# Side chain by side chain: a minibinder for Pol polyprotein

The target was the Pol polyprotein of *Elysia marginata*.

Target sequence: MMRLEPPKKFSFRPEEWPEWATEFKRFRTAGKLHLEDGAIQRDTLIYCMGPESEKIFTTLSFDGEGEEDTDFDCLMEKLTNYFIPKRNIIYEISKFQERKQKDAETIEEFYRSLKDLVRHCNYKDEEDSIIRDRFVVGLIDQKLKEKLQ

Starting binder: MSEEEELELQFEIFIESVEEVEAAGTELAPIILKLLIDGFFRLINYRVANGSPELREEYRRILRENPRARELYEEFERAQQ

Predicted complex (target, then binder):
Amino acid sequence: MMRLEPPKKFSFRPEEWPEWATEFKRFRTAGKLHLEDGAIQRDTLIYCMGPESEKIFTTLSFDGEGEEDTDFDCLMEKLTNYFIPKRNIIYEISKFQERKQKDAETIEEFYRSLKDLVRHCNYKDEEDSIIRDRFVVGLIDQKLKEKLQ
Amino acid sequence: MSEEEELELQFEIFIESVEEVEAAGTELAPIILKLLIDGFFRLINYRVANGSPELREEYRRILRENPRARELYEEFERAQQ
Repeated sequence: MMRLEPPKKFSFRPEEWPEWATEFKRFRTAGKLHLEDGAIQRDTLIYCMGPESEKIFTTLSFDGEGEEDTDFDCLMEKLTNYFIPKRNIIYEISKFQERKQKDAETIEEFYRSLKDLVRHCNYKDEEDSIIRDRFVVGLIDQKLKEKLQ
Repeated sequence: MSEEEELELQFEIFIESVEEVEAAGTELAPIILKLLIDGFFRLINYRVANGSPELREEYRRILRENPRARELYEEFERAQQ
């Protein structure tokens, strides 16, 4: 009878999460863990991940419709979003708010760049006013500073 | 540089920028012009509302004496309703 071994402890390096998560899912299926109660599946995952997993788990929110931490697929999605966010909102906002017209950049090119950047900032309904304000600041105030130098 | 001198320079830059967008004549020009006009006058109105009486008089003088600035201001006002 072949002995089934769990995955090695997770490194907690975000770029390694997809591979580790895949390995755990195979362990889960091969060992019939997927047939167990959802609480057992959750606790097995947290244990197999290693010592930092508990702190991370306590930061996750399950407030959405149909979201439960005993739903393995939901828990895996939350952990995946924790380690591999589709974008880093704070970083994208800082890039947008620091954007100024570049020396060789036309006004249209500057506008298009701001439009591209703002999509990653999750401003929702306020995008138009936020683009307007950054556009004016990044264009006119920068040119004013250049003329005063 | 005084606040009044800075305001006059900001209007110069604004008008040059508007003319640059108009001259380029791209399909985005109407959108860009709207954004530029709306954003500039909102910024200036905020600055003048929180500034000295001398700055408020300079703003009035620019609009009185610069037909292009006045034309763009009137376009801004129409867009507000």

All structures and effects on binding described here came from computational prediction, not from laboratory measurement.

## The two helices and the target's basic residues

Carrying Ile13His + Asp38His, the first mutant was predicted to bind more weakly than the reference, meaning the best design so far, here the starting one. On binder helix 1, Ile13 had nestled among target Ile140, Lys143, Leu144 and Lys147, while Asp38 on helix 2 had formed a salt bridge with target Arg132. The mutant could not be placed reliably on the target. Losing either the hydrophobic side chain or the negative charge could have been responsible.

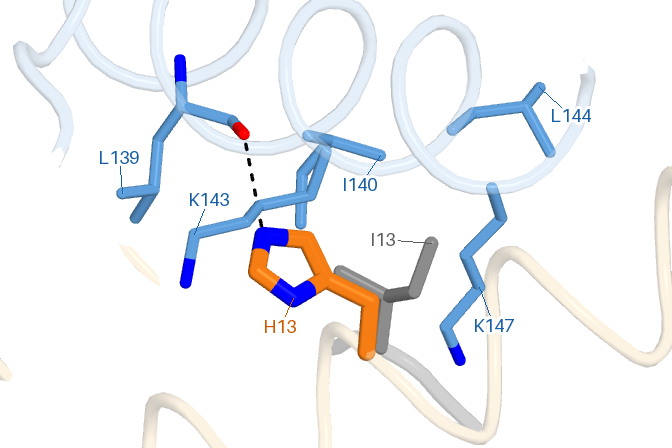
Ile13His beside target Ile140, Lys143, Leu144 and Lys147, with the old side chain in gray, the new one in orange and target residues in blue. In every panel, a dashed line is a polar contact in that particular model; the text follows the consensus of the predictions, so the two can differ.

When Ser17Asp was introduced into helix 1, predicted binding held steady. Serine had only grazed the target, whereas aspartate rested against target Ile107 and paired with Lys143. However, binder Glu16 lost its salt bridge to target Lys147, perhaps cancelling the gain. The reference stayed unchanged.

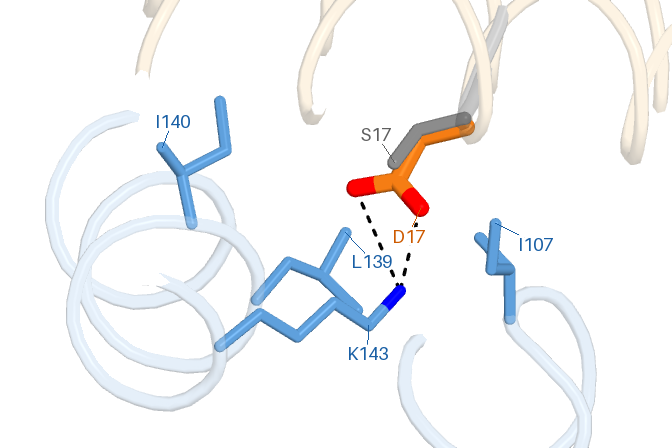
Ser17Asp with target Ile107, Leu139, Ile140 and Lys143.

Modelling placed Glu12Asp + Ile31Leu level with the reference, and neither substitution was kept. On helix 2, Leu31 made fuller contact with target Tyr111 than isoleucine had. On helix 1, the shorter Asp12 gave up a faint contact with target Lys147.

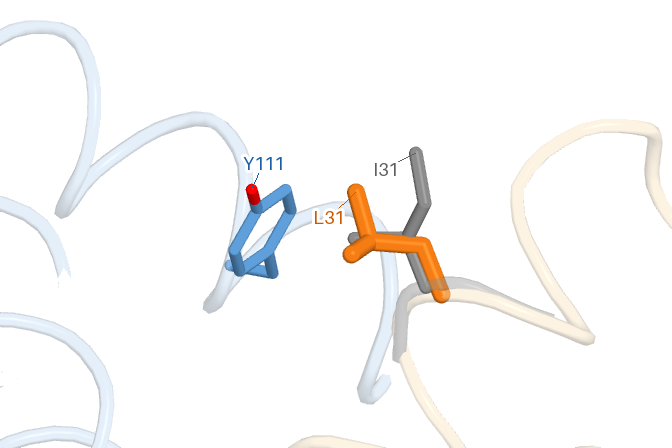
Ile31Leu next to target Tyr111.

With Glu16Asp, computed affinity roughly matched the reference, which was retained. Shortening this helix 1 side chain removed its salt bridge to target Lys147, suggesting that the pairing contributed little in this design.

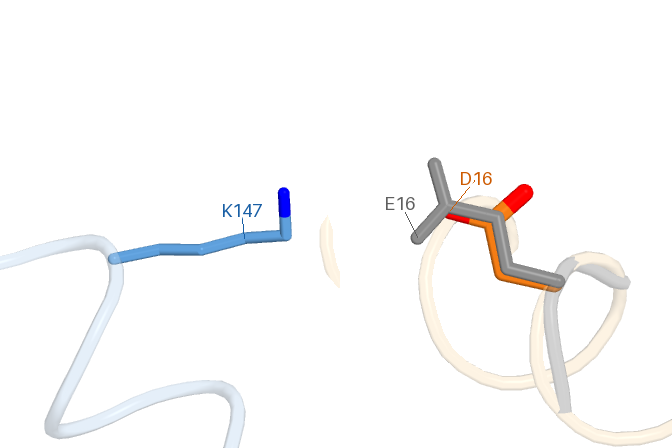
Glu16Asp and target Lys147.

The mutant carrying Ser17Lys + Leu36Tyr was predicted to be a weaker binder. Lys17 met target Ile107 and hydrogen-bonded to Gln101, and Tyr36 on helix 2 extended leucine's contact with target Phe135 to Val136 and Leu139. Binder Leu28, though, came away from target Tyr111. The larger ring may have shifted the helix, or lysine may have been unwelcome near target Lys143.

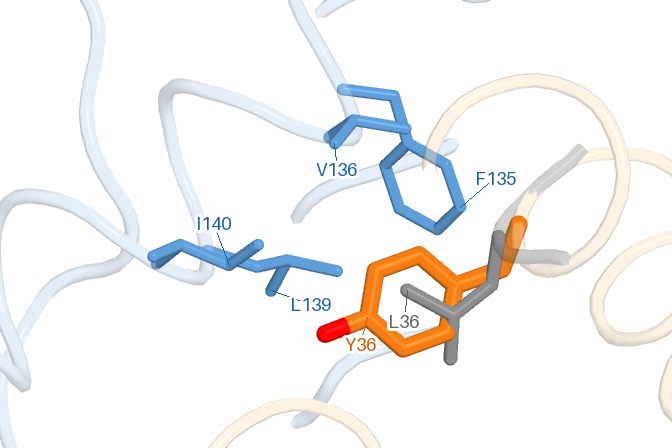
Leu36Tyr among target Phe135, Val136, Leu139 and Ile140.

When Glu16Arg + Asp38Phe went into the reference, modelled binding declined. Arg16 put a positive charge beside target Lys147, where there had been a salt bridge. Phe38 still leaned on target Arg132 but could not pair with its charge, and binder Ile13 lost contact with target Lys147. A poorer electrostatic match to these basic residues was a plausible cause.

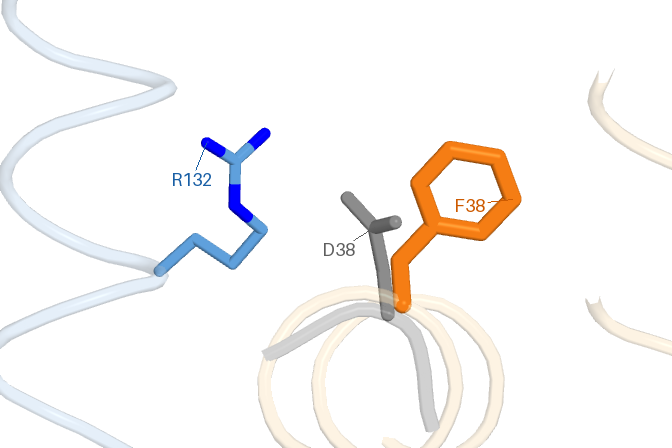
Asp38Phe beside target Arg132.

## Around target Phe135, Val136 and Ile140

The prediction put Met1Pro + Phe40Tyr above the reference. Pro1, at the binder's N-terminus, kept methionine's contact with target Leu148, and Tyr40 on helix 2 lay against target Ile140 as phenylalanine had. Binder Gln10 also settled against that isoleucine. These similar contacts did not reveal which substitution helped. Both were carried forward in the new reference.

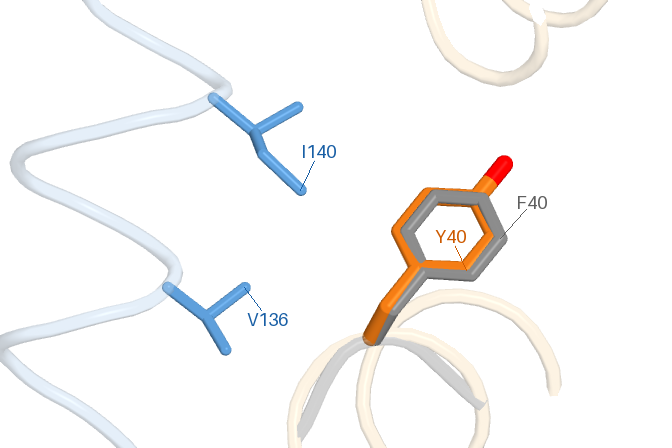
Phe40Tyr with target Val136 and Ile140.

With Ser17Leu + Gly39Met, expected affinity fell far below the reference, and no dependable binding arrangement emerged. Both original residues were small and only skimmed the target: Ser17 near Ile107, Leu139 and Lys143, and Gly39, on helix 2, near Arg132 and Val136. Added bulk at either site may have held the surfaces apart.

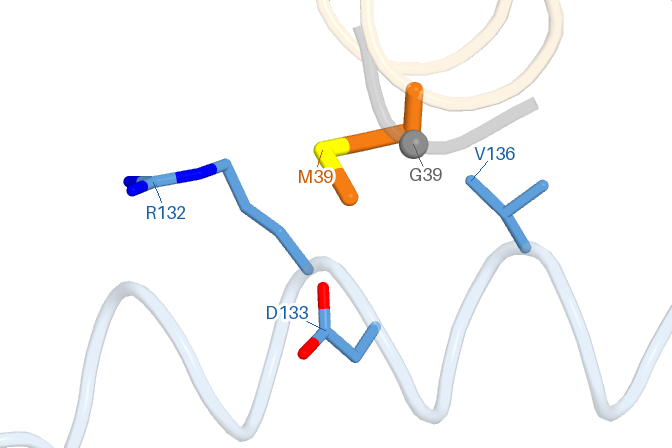
Gly39Met facing target Arg132, Asp133 and Val136.

Carrying Ser17Pro + Ile32Leu, the binder was predicted to be weaker than the reference. Pro17 touched target Lys143, and Leu32 on helix 2 kept isoleucine's target partners, Glu108, Tyr111 and Phe135. Elsewhere, binder Pro1, Gln10 and Thr26 lost their packing against target Leu148, Ile140 and Glu108, respectively. Such scattered losses would fit proline distorting helix 1, since it cannot donate a backbone hydrogen bond, but its effect was not isolated.

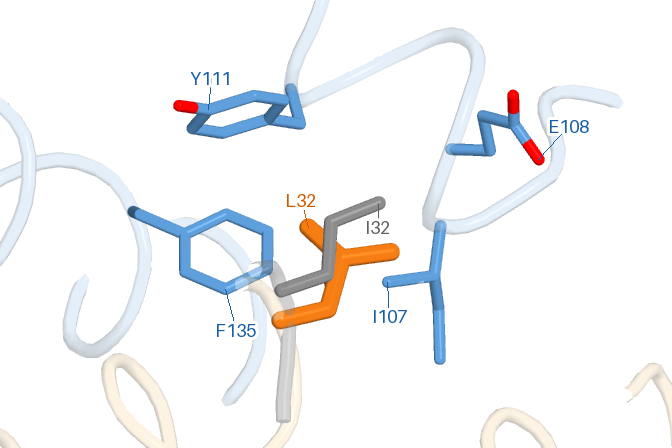
Ile32Leu amid target Ile107, Glu108, Tyr111 and Phe135.

When Gln10Ile alone was introduced into helix 1, computed binding declined. Isoleucine only brushed target Ile140, where glutamine had sat closely, and binder Ile13 lost that partner too. Binder Glu12 gained a salt bridge to target Lys147 and binder Tyr40 reached target Val136, but these apparently did not compensate in this background.

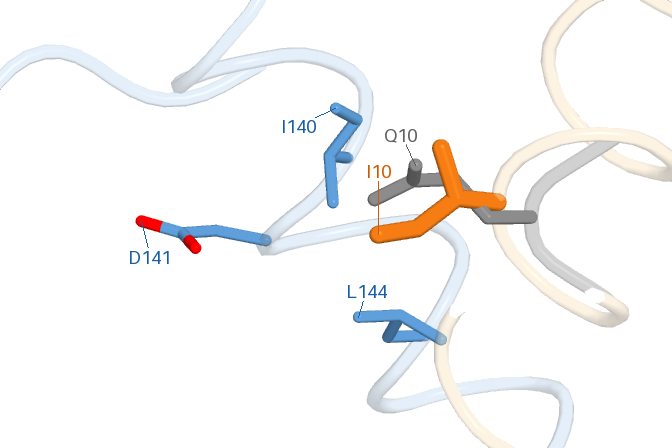
Gln10Ile near target Ile140, Asp141 and Leu144.

## Target Ile107, Lys143 and the surface beneath helix 2

Modelling placed Ser17Asp, now alongside Pro1 and Tyr40, above the reference. As before, aspartate replaced serine's glancing contacts with packing against target Ile107 and a salt bridge to Lys143. This time binder Glu16 kept its bridge to target Lys147, and binder Glu12 joined it. The binder's Glu20 also hydrogen-bonded to the backbone of target Ile107, and its Tyr40 engaged target Val136. That support may explain why a previously neutral substitution now helped. This mutant became the reference.

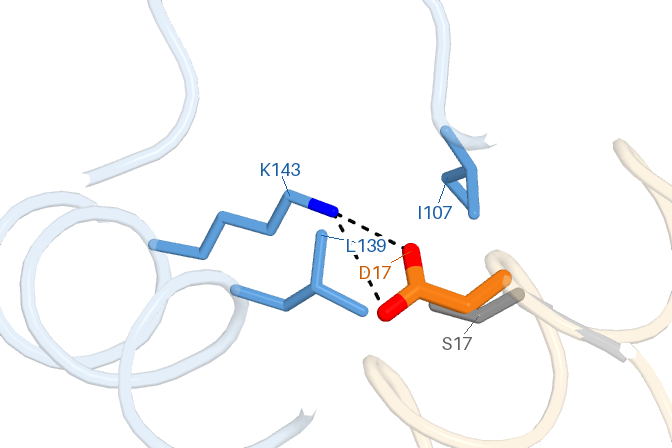
Ser17Asp beside target Ile107, Leu139 and Lys143.

With Ile31Tyr + Gly39Trp, predicted affinity dropped sharply, and the binder's position became uncertain. Ile31 had lightly touched target Tyr111, as Gly39 had target Val136. Another large loss with a bulky residue at position 39 suggested there was little room under helix 2, although each time a second substitution had come along.

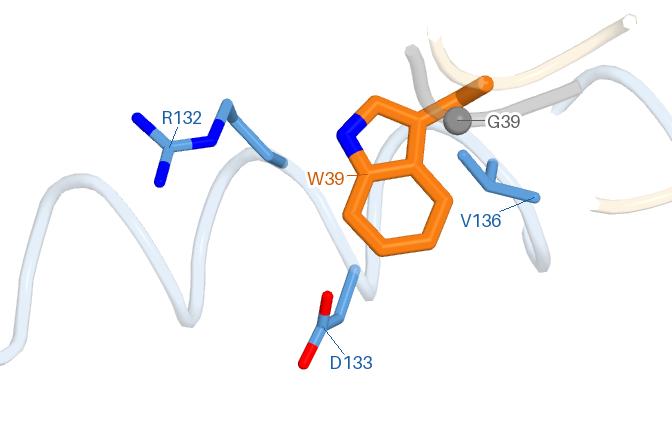
Gly39Trp with target Arg132, Asp133 and Val136.

## Helix 1 along target Lys143 to Leu148

Carrying Glu6Ile + Gln10Ile, the design was predicted to be a stronger binder, and it became the reference. The contacts did not explain why. Glu6 had rested on target Leu148 and Gln10 on target Ile140, yet Ile6 merely grazed target Leu144 and Ile10 had no consistent partner. Gln10Ile had been unfavorable alone, but Asp17 had arrived since, so the reversal could not be assigned to Ile6.

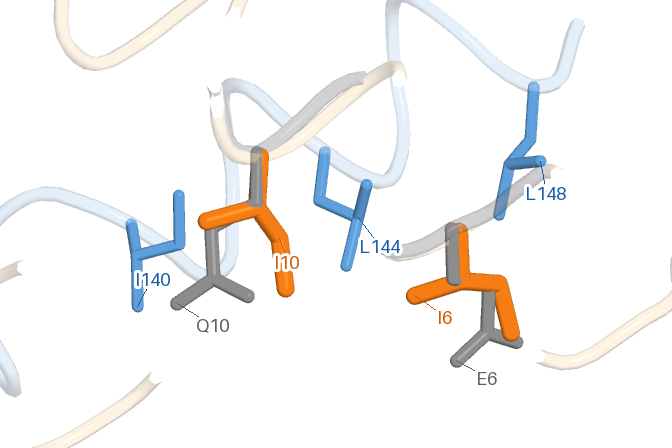
Glu6Ile + Gln10Ile with target Ile140, Leu144 and Leu148.

When Ile13Leu + Leu35Val was introduced, expected binding declined. Leu13 kept target Lys143 and Leu144 but traded Lys147 for Ile140. On helix 2, the shorter Val35 retained target Arg132 and Phe135 but no longer reached Tyr111, which binder Leu28 also lost. Binder Arg42 lost a salt bridge to target Asp133, and binder Leu43 left target Ile140. Both substitutions preserved hydrophobicity, so shape seemed to matter as well.

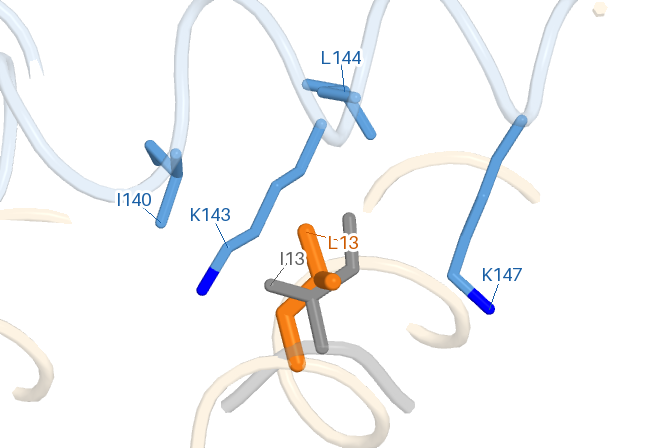
Ile13Leu among target Ile140, Lys143, Leu144 and Lys147.

The prediction put Ile6Leu + Asp17Gln below the reference. Leu6 sat more firmly against target Leu144, and Gln17 contacted target Ile107 and Leu139, but the salt bridge to Lys143 disappeared. So did the links from binder Glu20, Arg42 and Leu43 to the target's Ile107 backbone, Asp133 and Ile140, respectively. Losing the negative charge may have outweighed the extra packing.

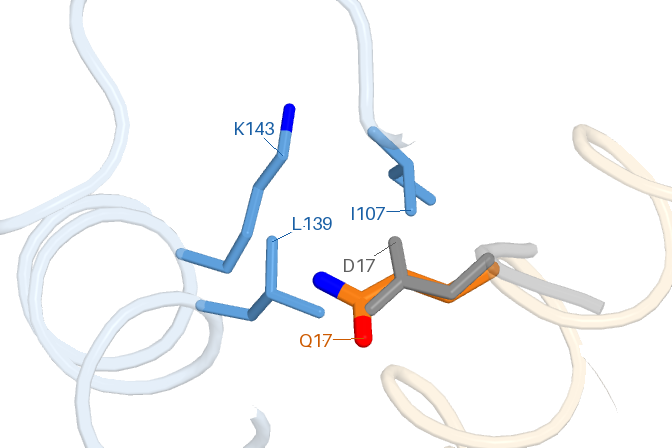
Asp17Gln near target Ile107, Leu139 and Lys143.

With Pro1Leu + Ile13Phe, computed affinity decreased greatly. Leu1 still touched target Leu148, and Phe13 still met target Lys143, Leu144 and Lys147. However, binder Leu9 separated from target Leu148, and binder Glu16 lost its bridge to target Lys147. The ring may have displaced helix 1, though these changes hardly accounted for so large a drop.

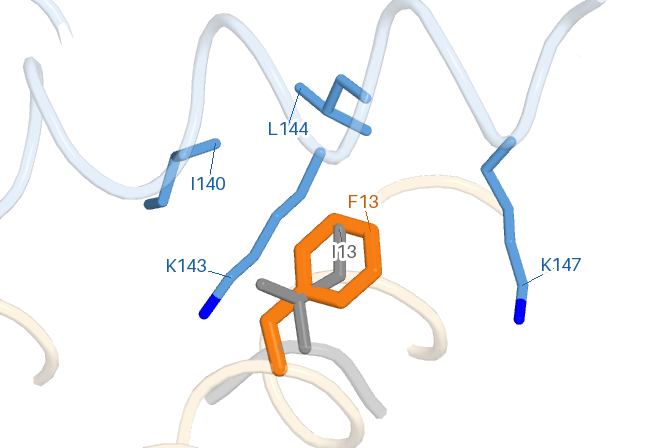
Ile13Phe beside target Ile140, Lys143, Leu144 and Lys147.

## The whole interface

The best design combined Met1Pro + Glu6Ile + Gln10Ile + Ser17Asp + Phe40Tyr. It was predicted to bind far better than the starting binder, with a confidently modelled interface.

Final binder: PSEEEILELIFEIFIEDVEEVEAAGTELAPIILKLLIDGYFRLINYRVANGSPELREEYRRILRENPRARELYEEFERAQQ

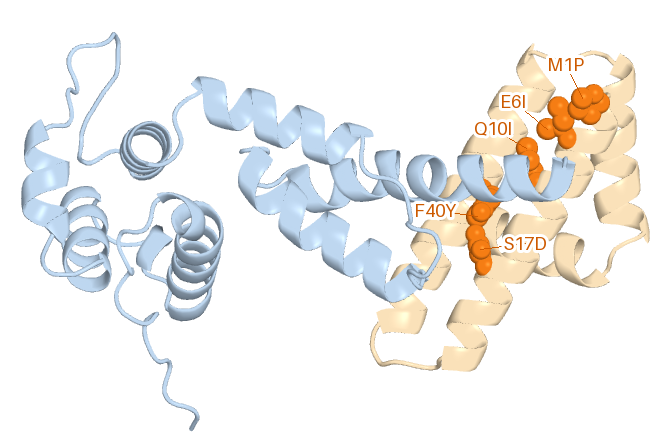
The final complex, with the target in pale blue, the binder in pale orange and side chains that differ from the start as orange spheres.

The predictions favored a well-fitted hydrophobic face spread over two helices. On helix 1, binder Leu9 and Ile13 covered target Leu144 and its neighbors, while binder Val21 met target Ile107. On helix 2, Leu28, Ile32, Leu35 and Leu36 covered the patch around target Tyr111 and Phe135, and binder Tyr40 and Leu43 reached target Ile140. The binder's Pro1 with Tyr40, and Ile6 with Ile10, were favored as pairs, with individual contributions unresolved.

Around that face, the predictions favored acidic binder residues: Asp17 opposite target Lys143, with Glu12 and Glu16 near target Lys147, although both glutamates tolerated aspartate in the starting design. Binder Glu20 and Thr26 added hydrogen bonds to target Ile107 and Glu108.

The binder changes to avoid, as far as paired substitutions could show, were bulk at Gly39, replacing Ile13, shortening Leu35, reversing the charge of Glu16, removing that of Asp38, and placing lysine, leucine, proline or glutamine at position 17. Extra contacts alone did not ensure better predicted binding, and a substitution's value could depend on the sequence around it.